The surface this antibody Fv covers on YigI, a medium/long-chain acyl-CoA thioesterase from Methylobacterium, takes in an acidic loop, the strand leading into it, another strand and the end of a helix.

Target sequence: MTASFDPAEAGWQTVALSEFMDLIGPVWQRHTDESTHYGLLVAEKHRNRNGVAHGGVMATLLDMALGRTSSEAQGGRKQATINLDVQFLAPVQVGEFLVAECRVVRATRSIMFMHGTLRVGERVCAVAQGTWKILGA

Starting Fv: VH: QVQLVQSGAEVKKPGSSVKVSCKASGYTFTEGYISWVRQAPGQGLEWMGRIGVEFGLANYAQKFQGRVTITADKSTSTAYMELSSLRSEDTAVYYCARREKETKTKPAKDYWGQGTTVTVSS VL: QSVLTQPPSASGTPGQRVTISCSGSSSKNIGGVVNWYQQLPGTAPKLLIYDDNKRARGVPDRFSGSKSGTSASLAISGLQSEDEADYYCAAPDGKYGTHVFGGGIKLTVL

In silico complex, binder last:
């Protein structure tokens, strides 16, 4: 058995999330110059019937990553997803490390406009945009 | 050619405020971030804050939260850092800086302003 | 608030390999990307290494970066007299969009 990418050796740390995200997980995080990146090492449990990462898994990772980036940008205030639009651009194979990179597009008093990508290395596998409600605003 | 040109040196009294400007040229000003870093005489570098120019979102180091305000004026391609309630410990050189992100063919590079000396004396 | 710890000084002789270290507190800052800066006397800092181990534009390949656990290292091989400078590590401090510098290491070339 040949070892693949090890996120811990590359400076990633696991992040404790919800029980649902733990079913998808483990999810990894790494704080970068611009934002926190989130990672998922794609495993057999993530496969669709074509043998690649399920689009729902990719969307789940994006929803979590965008929501957490929105919350962090608002000082930890809780957020709720209003919408999430995802374009799936390339397949992701078992054993690949899928990275979500997110940014704030615009902040208003109660709504966050967000953009994110999923990449494996330089290969862009999905792009997403959406809006989040700042709870208690 | 990317340049960051800062305003000139300032001498301030304790309790006052200073606003340092950083005029950018040679790139699309709304792309990316402008960061502010200071260095007191004989001391190390101290990160103060940044602004994402496109949306005007600023983030501040905890030490400066409440005293620093970082802004950007898109019409003049100029970022500003204002530090209030000055003390003698705020005497430093203040820099603005920008990261040019890597491309497929070029590694990343930082561009730094020339620095602005702020002296706070009683 | 996160702290990056660097020894205050280091030295080497021309041609040697020198390793400069940077360690984080236990929580989050070295868990993020580490950048390295060189500052020559009287000048603004210059980016040497970004994203842990990538050389910035125009930086010679005798400079290299690495990271393991909560520790990061800048290695300088083939040490030259012009490498005498202050060296800083920098990393996110765990709060969105915020960063911290290490205290700096003064490298003397003997």
């Amino acid at each position: 058995m040949t070892a693949s990418f090890d996120p811990a050796e590359a400076g990633w740390q696991t992040v404790a999330l919800s029980e649902f995200m733990d079913l998808i997980g483990p999810v990894w995080q790494r704080h970068t110059d611009e934002s926190t990146h989130y990672g998922l090492l794609v495993a057999e449990k993530h496969r669709n019937r074509n043998g690649v990462a399920h689009g729902g898994v990719m969307a789940t990772l994006l929803d979590m990553a965008l929501g957490r980036t929105s919350s962090e940008a608002q000082g930890g205030r809780k957020q709720a997803t209003i919408n999430l639009d995802v374009q799936f651009l390339a397949p992701v194979q078992v054993g690949e490390f899928l990275v979500a990179e997110c940014r704030v597009v615009r902040a208003t008093r109660s709504i966050m406009f967000m953009h994110g990508t999923l990449r494996v290395g330089e290969r862009v596998c999905a792009v997403a945009q959406g809006t989040w409600k700042i709870l208690g605003a | 050619q990317v340049q960051l040109v800062q305003s000139g040196a300032e001498v301030k009294k304790p309790g006052s405020s200073v606003k340092v400007s950083c005029k950018a040229s040679g790139y699309t000003f709304t792309e990316g971030y402008i960061s502010w870093v200071r260095q007191a005489p004989g001391q190390g570098l101290e990160w103060m804050g940044r602004i994402g120019v496109e949306f005007g979102l600023a983030n501040y180091a905890q030490k400066f939260q409440g005293r620093v305000t970082i802004t950007a004026d898109k019409s003049t391609s100029t970022a500003y850092m204002e530090l209030s309630s000055l003390r003698s410990e705020d005497t430093a050189v203040y820099y603005c800086a920008r990261r040019e992100k890597e491309t497929k063919t070029k590694p990343a590079k930082d561009y730094w302003g020339q620095g602005t000396t702020v002296t706070v004396s009683s | 608030q996160s702290v990056l710890t660097q020894p205050p000084s280091a030295s080497g002789t021309p041609g040697q390999r020198v390793t400069i270290s940077c360690s984080g507190s236990s929580s989050k800052n070295i868990g993020g990307v580490v950048n390295w800066y060189q500052q020559l006397p009287g000048t603004a800092p210059k980016l040497l290494i970004y994203d842990d181990n990538k050389r910035a534009r125009g930086v010679p390949d005798r400079f290299s970066g690495s990271k393991s656990g909560t520790s990061a290292s800048l290695a300088i091989s083939g040490l030259q007299s012009e490498d005498e400078a202050d060296y800083y590590c920098a990393a996110p401090d765990g709060k969105y969009g915020t960063h911290v510098f290490g205290g700096g290491i003064k490298l003397t070339v003997l």

The structures and binding effects here are all computed predictions, and experiments might show something different. Binder residues carry H: for the heavy chain or L: for the light chain, while target residues have no prefix. Numbering runs sequentially along each chain, without an antibody scheme. Each candidate is compared with the incumbent, the best design so far, and its mutation is carried forward only if it improves on that design.

Q: L:Asn35, in CDR-L1, hydrogen-bonds to Asp33 in the target's acidic loop. Does L:Asn35Ser disrupt association with the target?

A: Yes, association is predicted to suffer, and the starting design stays. The candidate has no reliable pose. Serine can also hydrogen-bond, but may be too short to reach the aspartate.

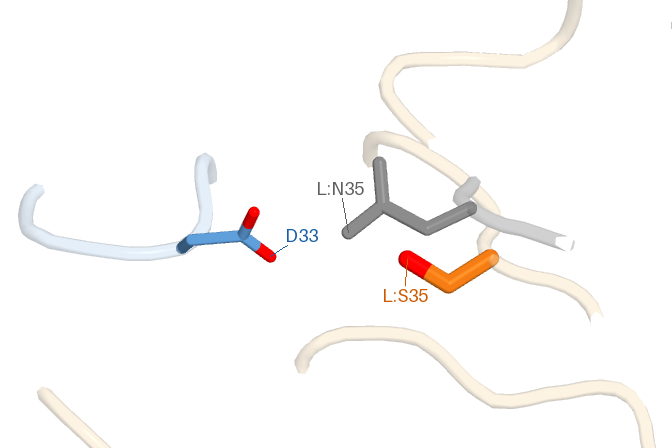
L:Asn35Ser beside Asp33, with the old side chain gray, the new one orange and the target residue blue. Here and below, any dashes link polar atoms that lie close in one sampled model; the text counts only contacts that most of the models share.

Q: H:Arg99, in CDR-H3, forms a salt bridge with Asp33. How would H:Arg99Tyr change engagement with the target?

A: It greatly weakens predicted engagement and is dropped. The binder can no longer be placed with confidence, probably because a neutral ring cannot replace arginine's charge pairing.

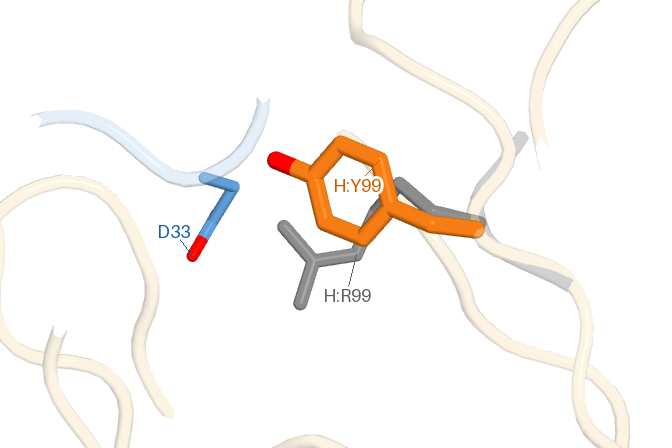
H:Arg99Tyr beside Asp33, with the candidate laid onto the incumbent's pose.

Q: L:Gly31, in CDR-L1, only grazes Gly11, Gln13 and His31. What is the effect of L:Gly31Arg on binding?

A: Neutral, by prediction, so glycine stays. The arginine rests against His31, but that contact may only repay the cost of restraining a long, flexible side chain.

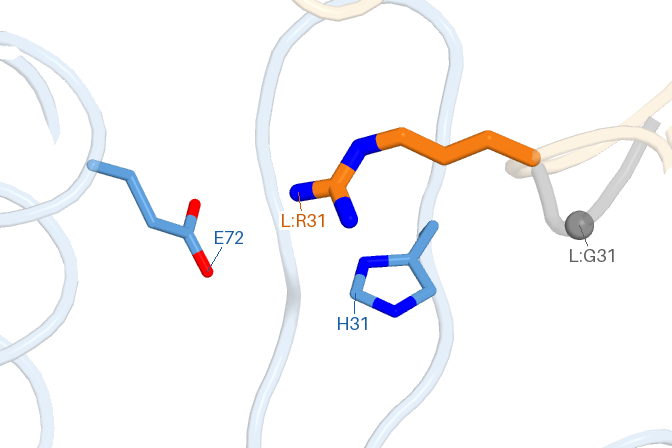
L:Gly31Arg with His31 and Glu72, the old binder laid onto the new pose.

Q: L:Asp51, in CDR-L2, sits near Asp33, another negative charge. Should L:Asp51Glu go into an affinity-maturation round?

A: It is optional; predicted binding seems unaffected, and the incumbent stands. The glutamate makes no lasting target contact. The close approach of like charges disappears, with no evident benefit.

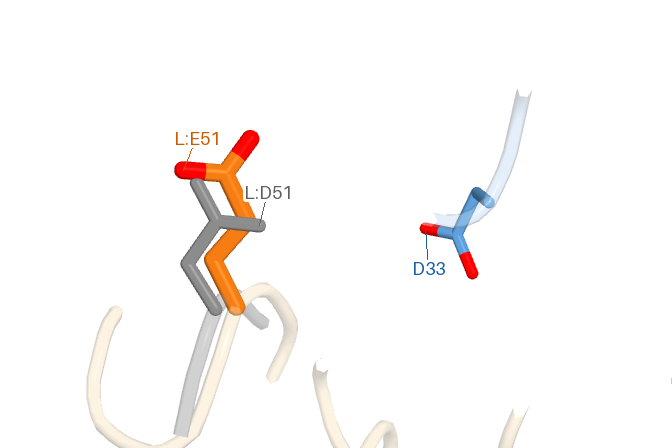
L:Asp51Glu shown with Asp33.

Q: H:Lys104, in CDR-H3, has no consistent contact with the target. Does H:Lys104Glu disrupt association?

A: No, modelled association is about the same, and the mutation is left aside. The glutamate comes near the like-charged Glu122, but water may screen the repulsion.

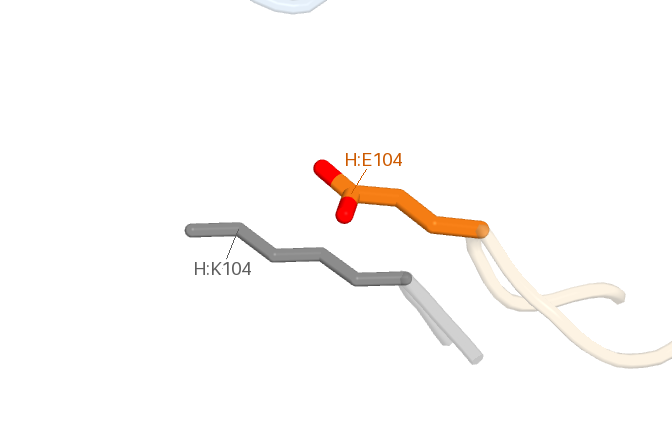
H:Lys104Glu, with no target residue close enough to be drawn.

Q: Return to H:Arg99 and its salt bridge with Asp33. How would H:Arg99Asn change engagement?

A: It weakens computed engagement, so arginine remains. No dependable pose emerges. With both a large aromatic and a small polar replacement falling short, this position seems to need arginine's positive charge, its reach, or both.

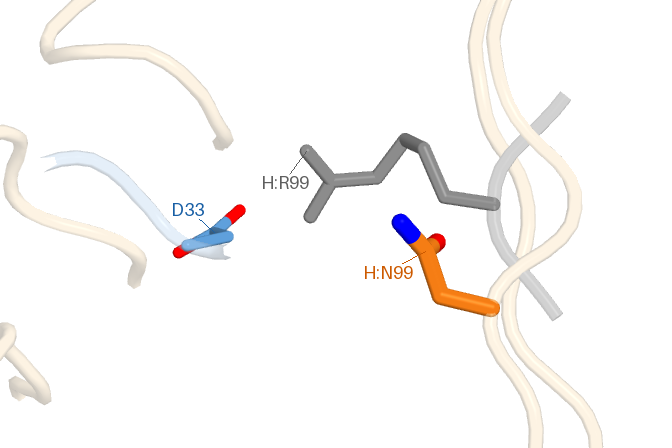
H:Arg99Asn shown with Asp33.

Q: H:Arg50, in CDR-H2, hydrogen-bonds to the backbone of Glu34. What does H:Arg50Asn mean for binding?

A: Negative, in the prediction, and the incumbent holds. The candidate's placement is uncertain. Asparagine can donate a hydrogen bond, but probably cannot span the distance to the loop's backbone.

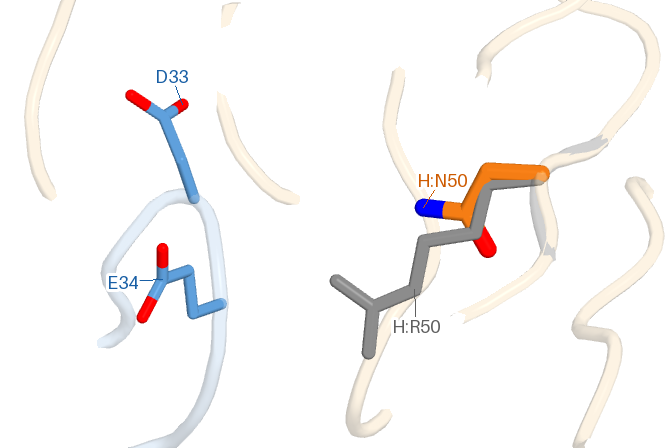
H:Arg50Asn with Asp33 and Glu34, the candidate laid onto the incumbent's pose.

Q: L:Asp52, in CDR-L2, makes a salt bridge with Arg30 on the strand before the acidic loop. Should L:Asp52Gln go forward in maturation?

A: Yes; it seems to boost predicted binding, and this candidate becomes the incumbent. The glutamine only brushes Gly11 and Arg30, while neighbouring L:Asp51 no longer sits close to Asp33. Less negative charge beside an acidic loop may be worth more than the lost salt bridge.

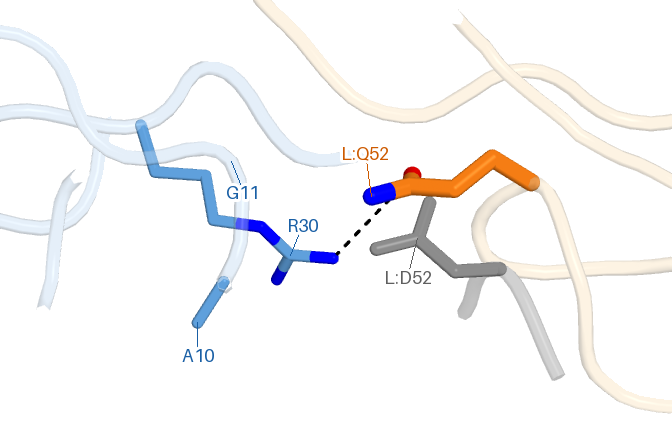
L:Asp52Gln with Ala10, Gly11 and Arg30.

Q: H:Tyr33, in CDR-H1, lies against Glu34. Does H:Tyr33His disrupt the new incumbent's association?

A: Yes, severely, according to the prediction, and tyrosine is kept. The candidate finds no convincing pose. Histidine's smaller, more polar ring may offer too little surface for the glutamate to rest on.

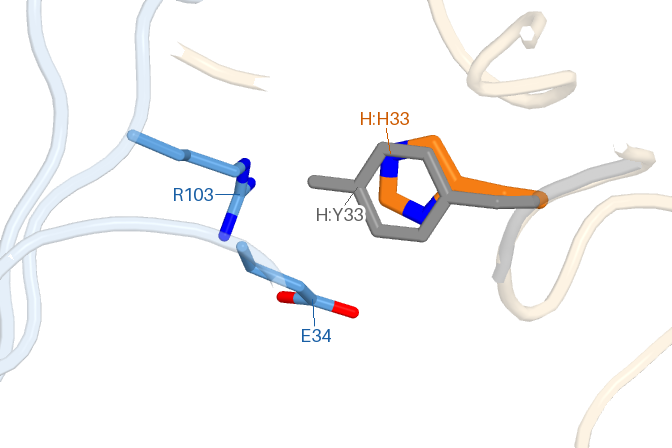
H:Tyr33His with Glu34 and Arg103.

Q: H:Lys101, in CDR-H3, forms a salt bridge with Glu34. How would H:Lys101His change engagement?

A: It sharply weakens modelled engagement and is rejected. There is no trustworthy pose to inspect, but histidine is shorter and mostly uncharged at neutral pH, so it likely pairs poorly with the glutamate.

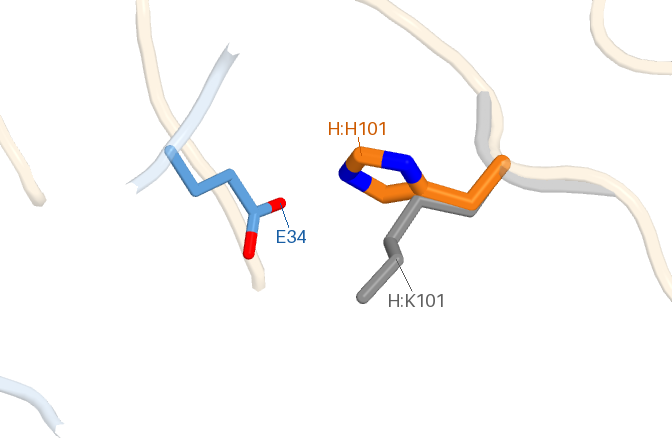
H:Lys101His beside Glu34, with the candidate laid onto the incumbent's pose.

Q: With L:Gln52 now in place, H:Arg99 still pairs with Asp33. What is the effect of H:Arg99Tyr in this background?

A: Strongly negative again in the prediction, and the incumbent is unchanged. The pose is once more unresolved, suggesting that the light-chain mutation has not eased the dependence on this arginine.

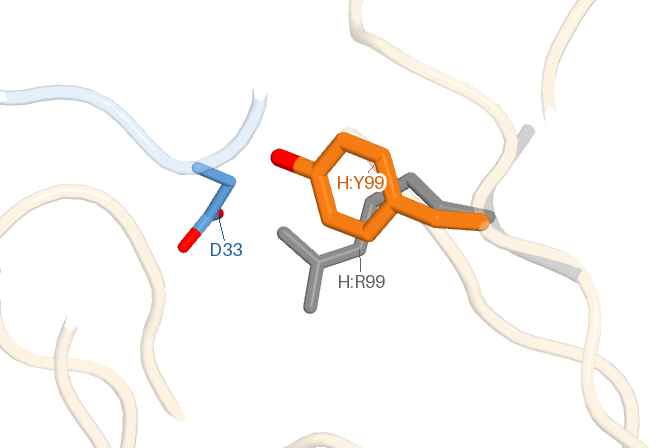
H:Arg99Tyr and Asp33, with the candidate overlaid on the incumbent's pose.

Q: H:Gly52, in CDR-H2, makes no sustained contact with the target. Should H:Gly52Arg go into the maturation round?

A: Yes; it seems to boost predicted binding greatly, and it joins L:Asp52Gln in the incumbent. The arginine has no steady target partner either, but the pose shifts. H:Arg50 gains a hydrogen bond to the Asp33 backbone, and H:Phe55 leaves Arg103 to settle against Val104 and Arg106. Meanwhile H:Glu54 loses its salt bridge with Arg103, and H:Leu57 comes off Val104. The benefit appears indirect: replacing glycine may reshape or stiffen CDR-H2, and the added charge may suit the acidic loop.

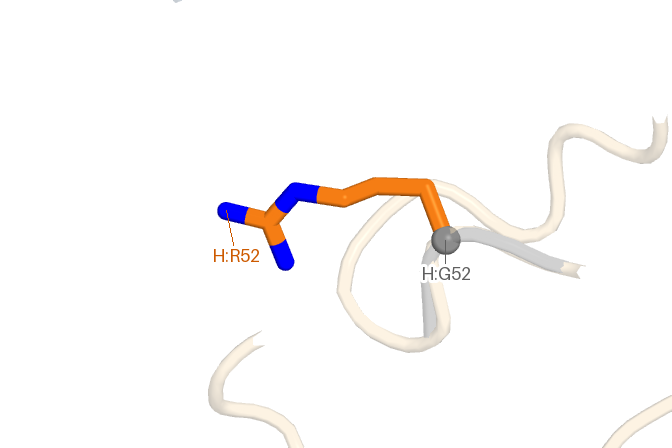
H:Gly52Arg, with the old binder laid onto the new pose and no target residue near enough to draw.

Q: H:Phe55, in CDR-H2, now covers the strand residues Val104, Val105 and Arg106. Does H:Phe55Asn disrupt association?

A: Yes, predicted association is badly disrupted, so phenylalanine stays. The asparagine hydrogen-bonds to the backbones of Val104 and Val105, and H:Leu57 returns to Val104. L:Tyr96 trades Gly76 for Ser35 and Ala73, while hydrogen bonds from H:Asn59 to Glu72 and from L:Asn29 to Gln13 vanish. The new polar bonds apparently cannot make up for the missing ring and the wider rearrangement.

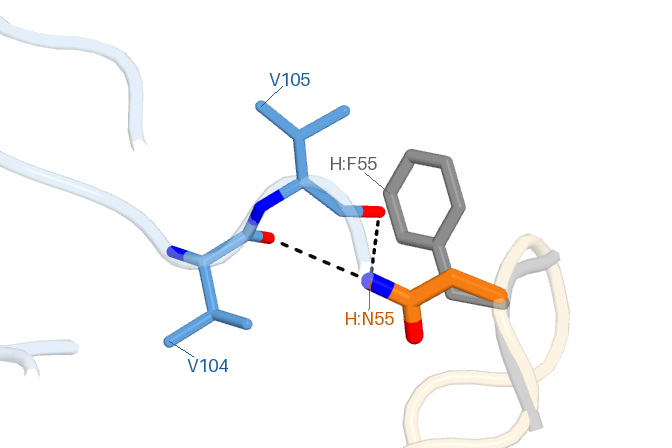
H:Phe55Asn with Val104 and Val105, the old binder laid onto the new pose.

Q: L:Val33, in CDR-L1, bonds backbone to backbone with His31 and nestles against Thr32 and Asp33. How would L:Val33Glu change engagement?

A: It weakens predicted engagement and is not kept. The glutamate retains the His31 and Thr32 contacts and hydrogen-bonds to the Asp33 backbone, and H:Tyr33 gains a bond to the Glu34 backbone. However, L:Asn35 loses its bond to Asp33. That loss, with extra negative charge beside the acidic loop, plausibly outweighs the gains.

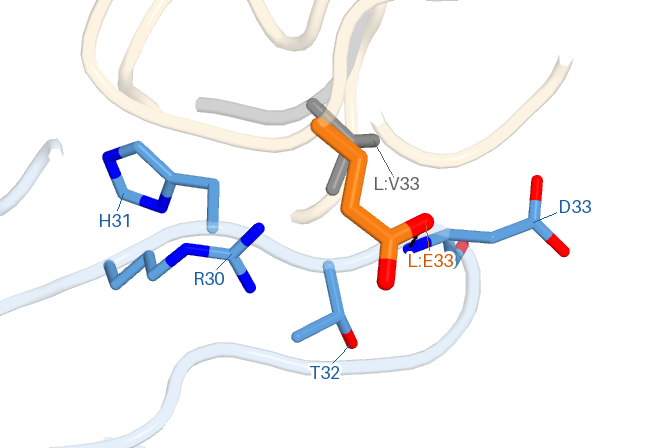
L:Val33Glu with Arg30, His31, Thr32 and Asp33.

Q: Consider H:Phe55 again, lying across Val104, Val105 and Arg106. What is the effect of H:Phe55His?

A: Neutral, as computed, so the incumbent stands. Histidine keeps only the Val104 contact. Elsewhere, H:Arg52 takes over the Glu34 salt bridge from H:Lys101, H:Tyr33 bonds to the Glu34 backbone, and L:His99 loses its bond to the Asp33 backbone. A flat ring may preserve enough packing, though these other changes could also compensate.

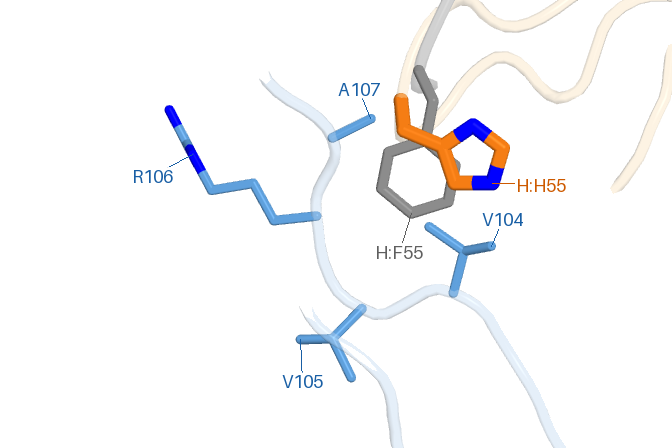
H:Phe55His with Val104, Val105, Arg106 and Ala107.

Q: The incumbent still holds H:Phe55 against that same stretch of strand. Should H:Phe55Leu go forward in maturation?

A: No; it seems to undermine predicted binding. Leucine touches only Val104, whose backbone gains a hydrogen bond from H:Arg52. Histidine has the same reduced footprint without the penalty, so contacts at this position do not explain the difference. Aromatic shape may matter more than hydrophobicity alone.

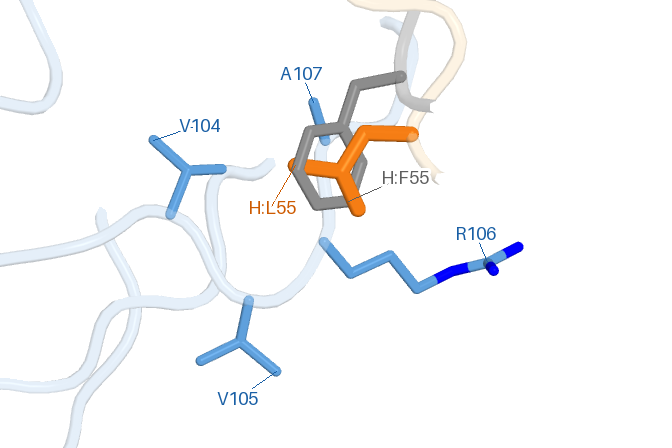
H:Phe55Leu beside the strand from Val104 to Ala107.

Q: H:Asn59, in CDR-H2, hydrogen-bonds to the backbone of Glu72 near the end of the helix. Does H:Asn59Tyr disrupt association?

A: Yes, modelled association falls steeply, and asparagine is retained. The tyrosine leans on Ala73 instead, while H:Phe55 adds contact with Ala107 and the L:Gly94 backbone bonds to His31. These gains seem a poor exchange for a compact amide that fits against the helix backbone.

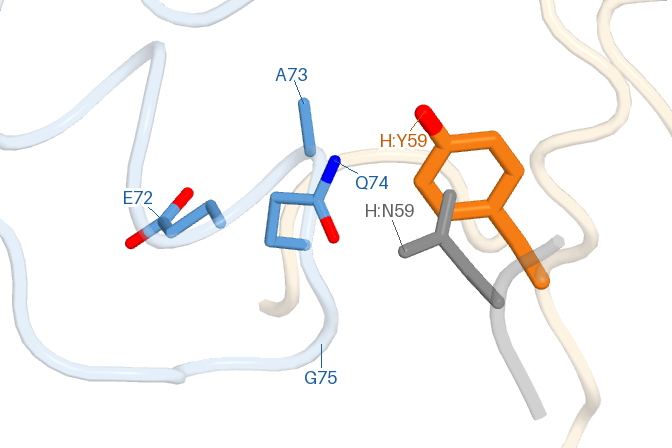
H:Asn59Tyr with Glu72, Ala73, Gln74 and Gly75.

The best design overall carries L:Asp52Gln and H:Gly52Arg. It is predicted to bind far better than the starting Fv, and its interface is modelled with confidence.

Final Fv: VH: QVQLVQSGAEVKKPGSSVKVSCKASGYTFTEGYISWVRQAPGQGLEWMGRIRVEFGLANYAQKFQGRVTITADKSTSTAYMELSSLRSEDTAVYYCARREKETKTKPAKDYWGQGTTVTVSS VL: QSVLTQPPSASGTPGQRVTISCSGSSSKNIGGVVNWYQQLPGTAPKLLIYDQNKRARGVPDRFSGSKSGTSASLAISGLQSEDEADYYCAAPDGKYGTHVFGGGIKLTVL

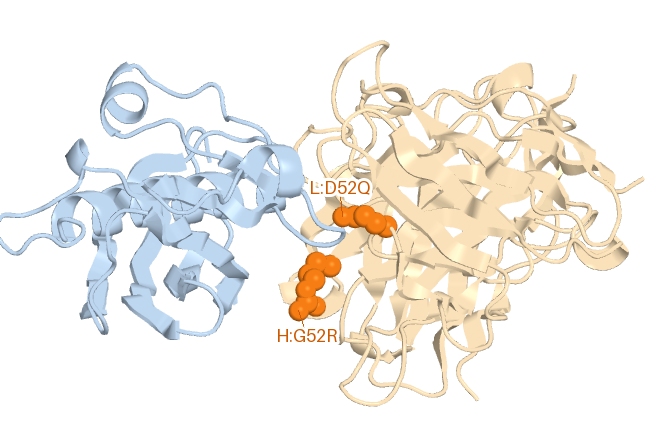
The whole final complex, with the target pale blue, the binder pale orange and the side chains of L:Gln52 and H:Arg52 as orange spheres.

The predictions favor, above all, a binder that surrounds Asp33 and Glu34 with long, positive side chains: H:Arg99 and H:Lys101 for salt bridges, and H:Arg50 for backbone hydrogen bonds. H:Tyr33 supplies a broad ring, L:Asn35 an amide that reaches Asp33, and L:Val33 uncharged packing. Beyond that loop, they favor an aromatic ring at H:55 against the Val104 strand, either phenylalanine or histidine, and the small amide of H:Asn59 at the helix end. Neutral glutamine at L:52 and arginine at H:52 appear to help indirectly, so positions with little contact also deserve attention.

The same predictions advise against shortening or neutralizing the acidic loop's partners, putting negative charge at L:33, removing the ring at H:55 or placing a bulky one at H:59, even where the replacement makes new contacts.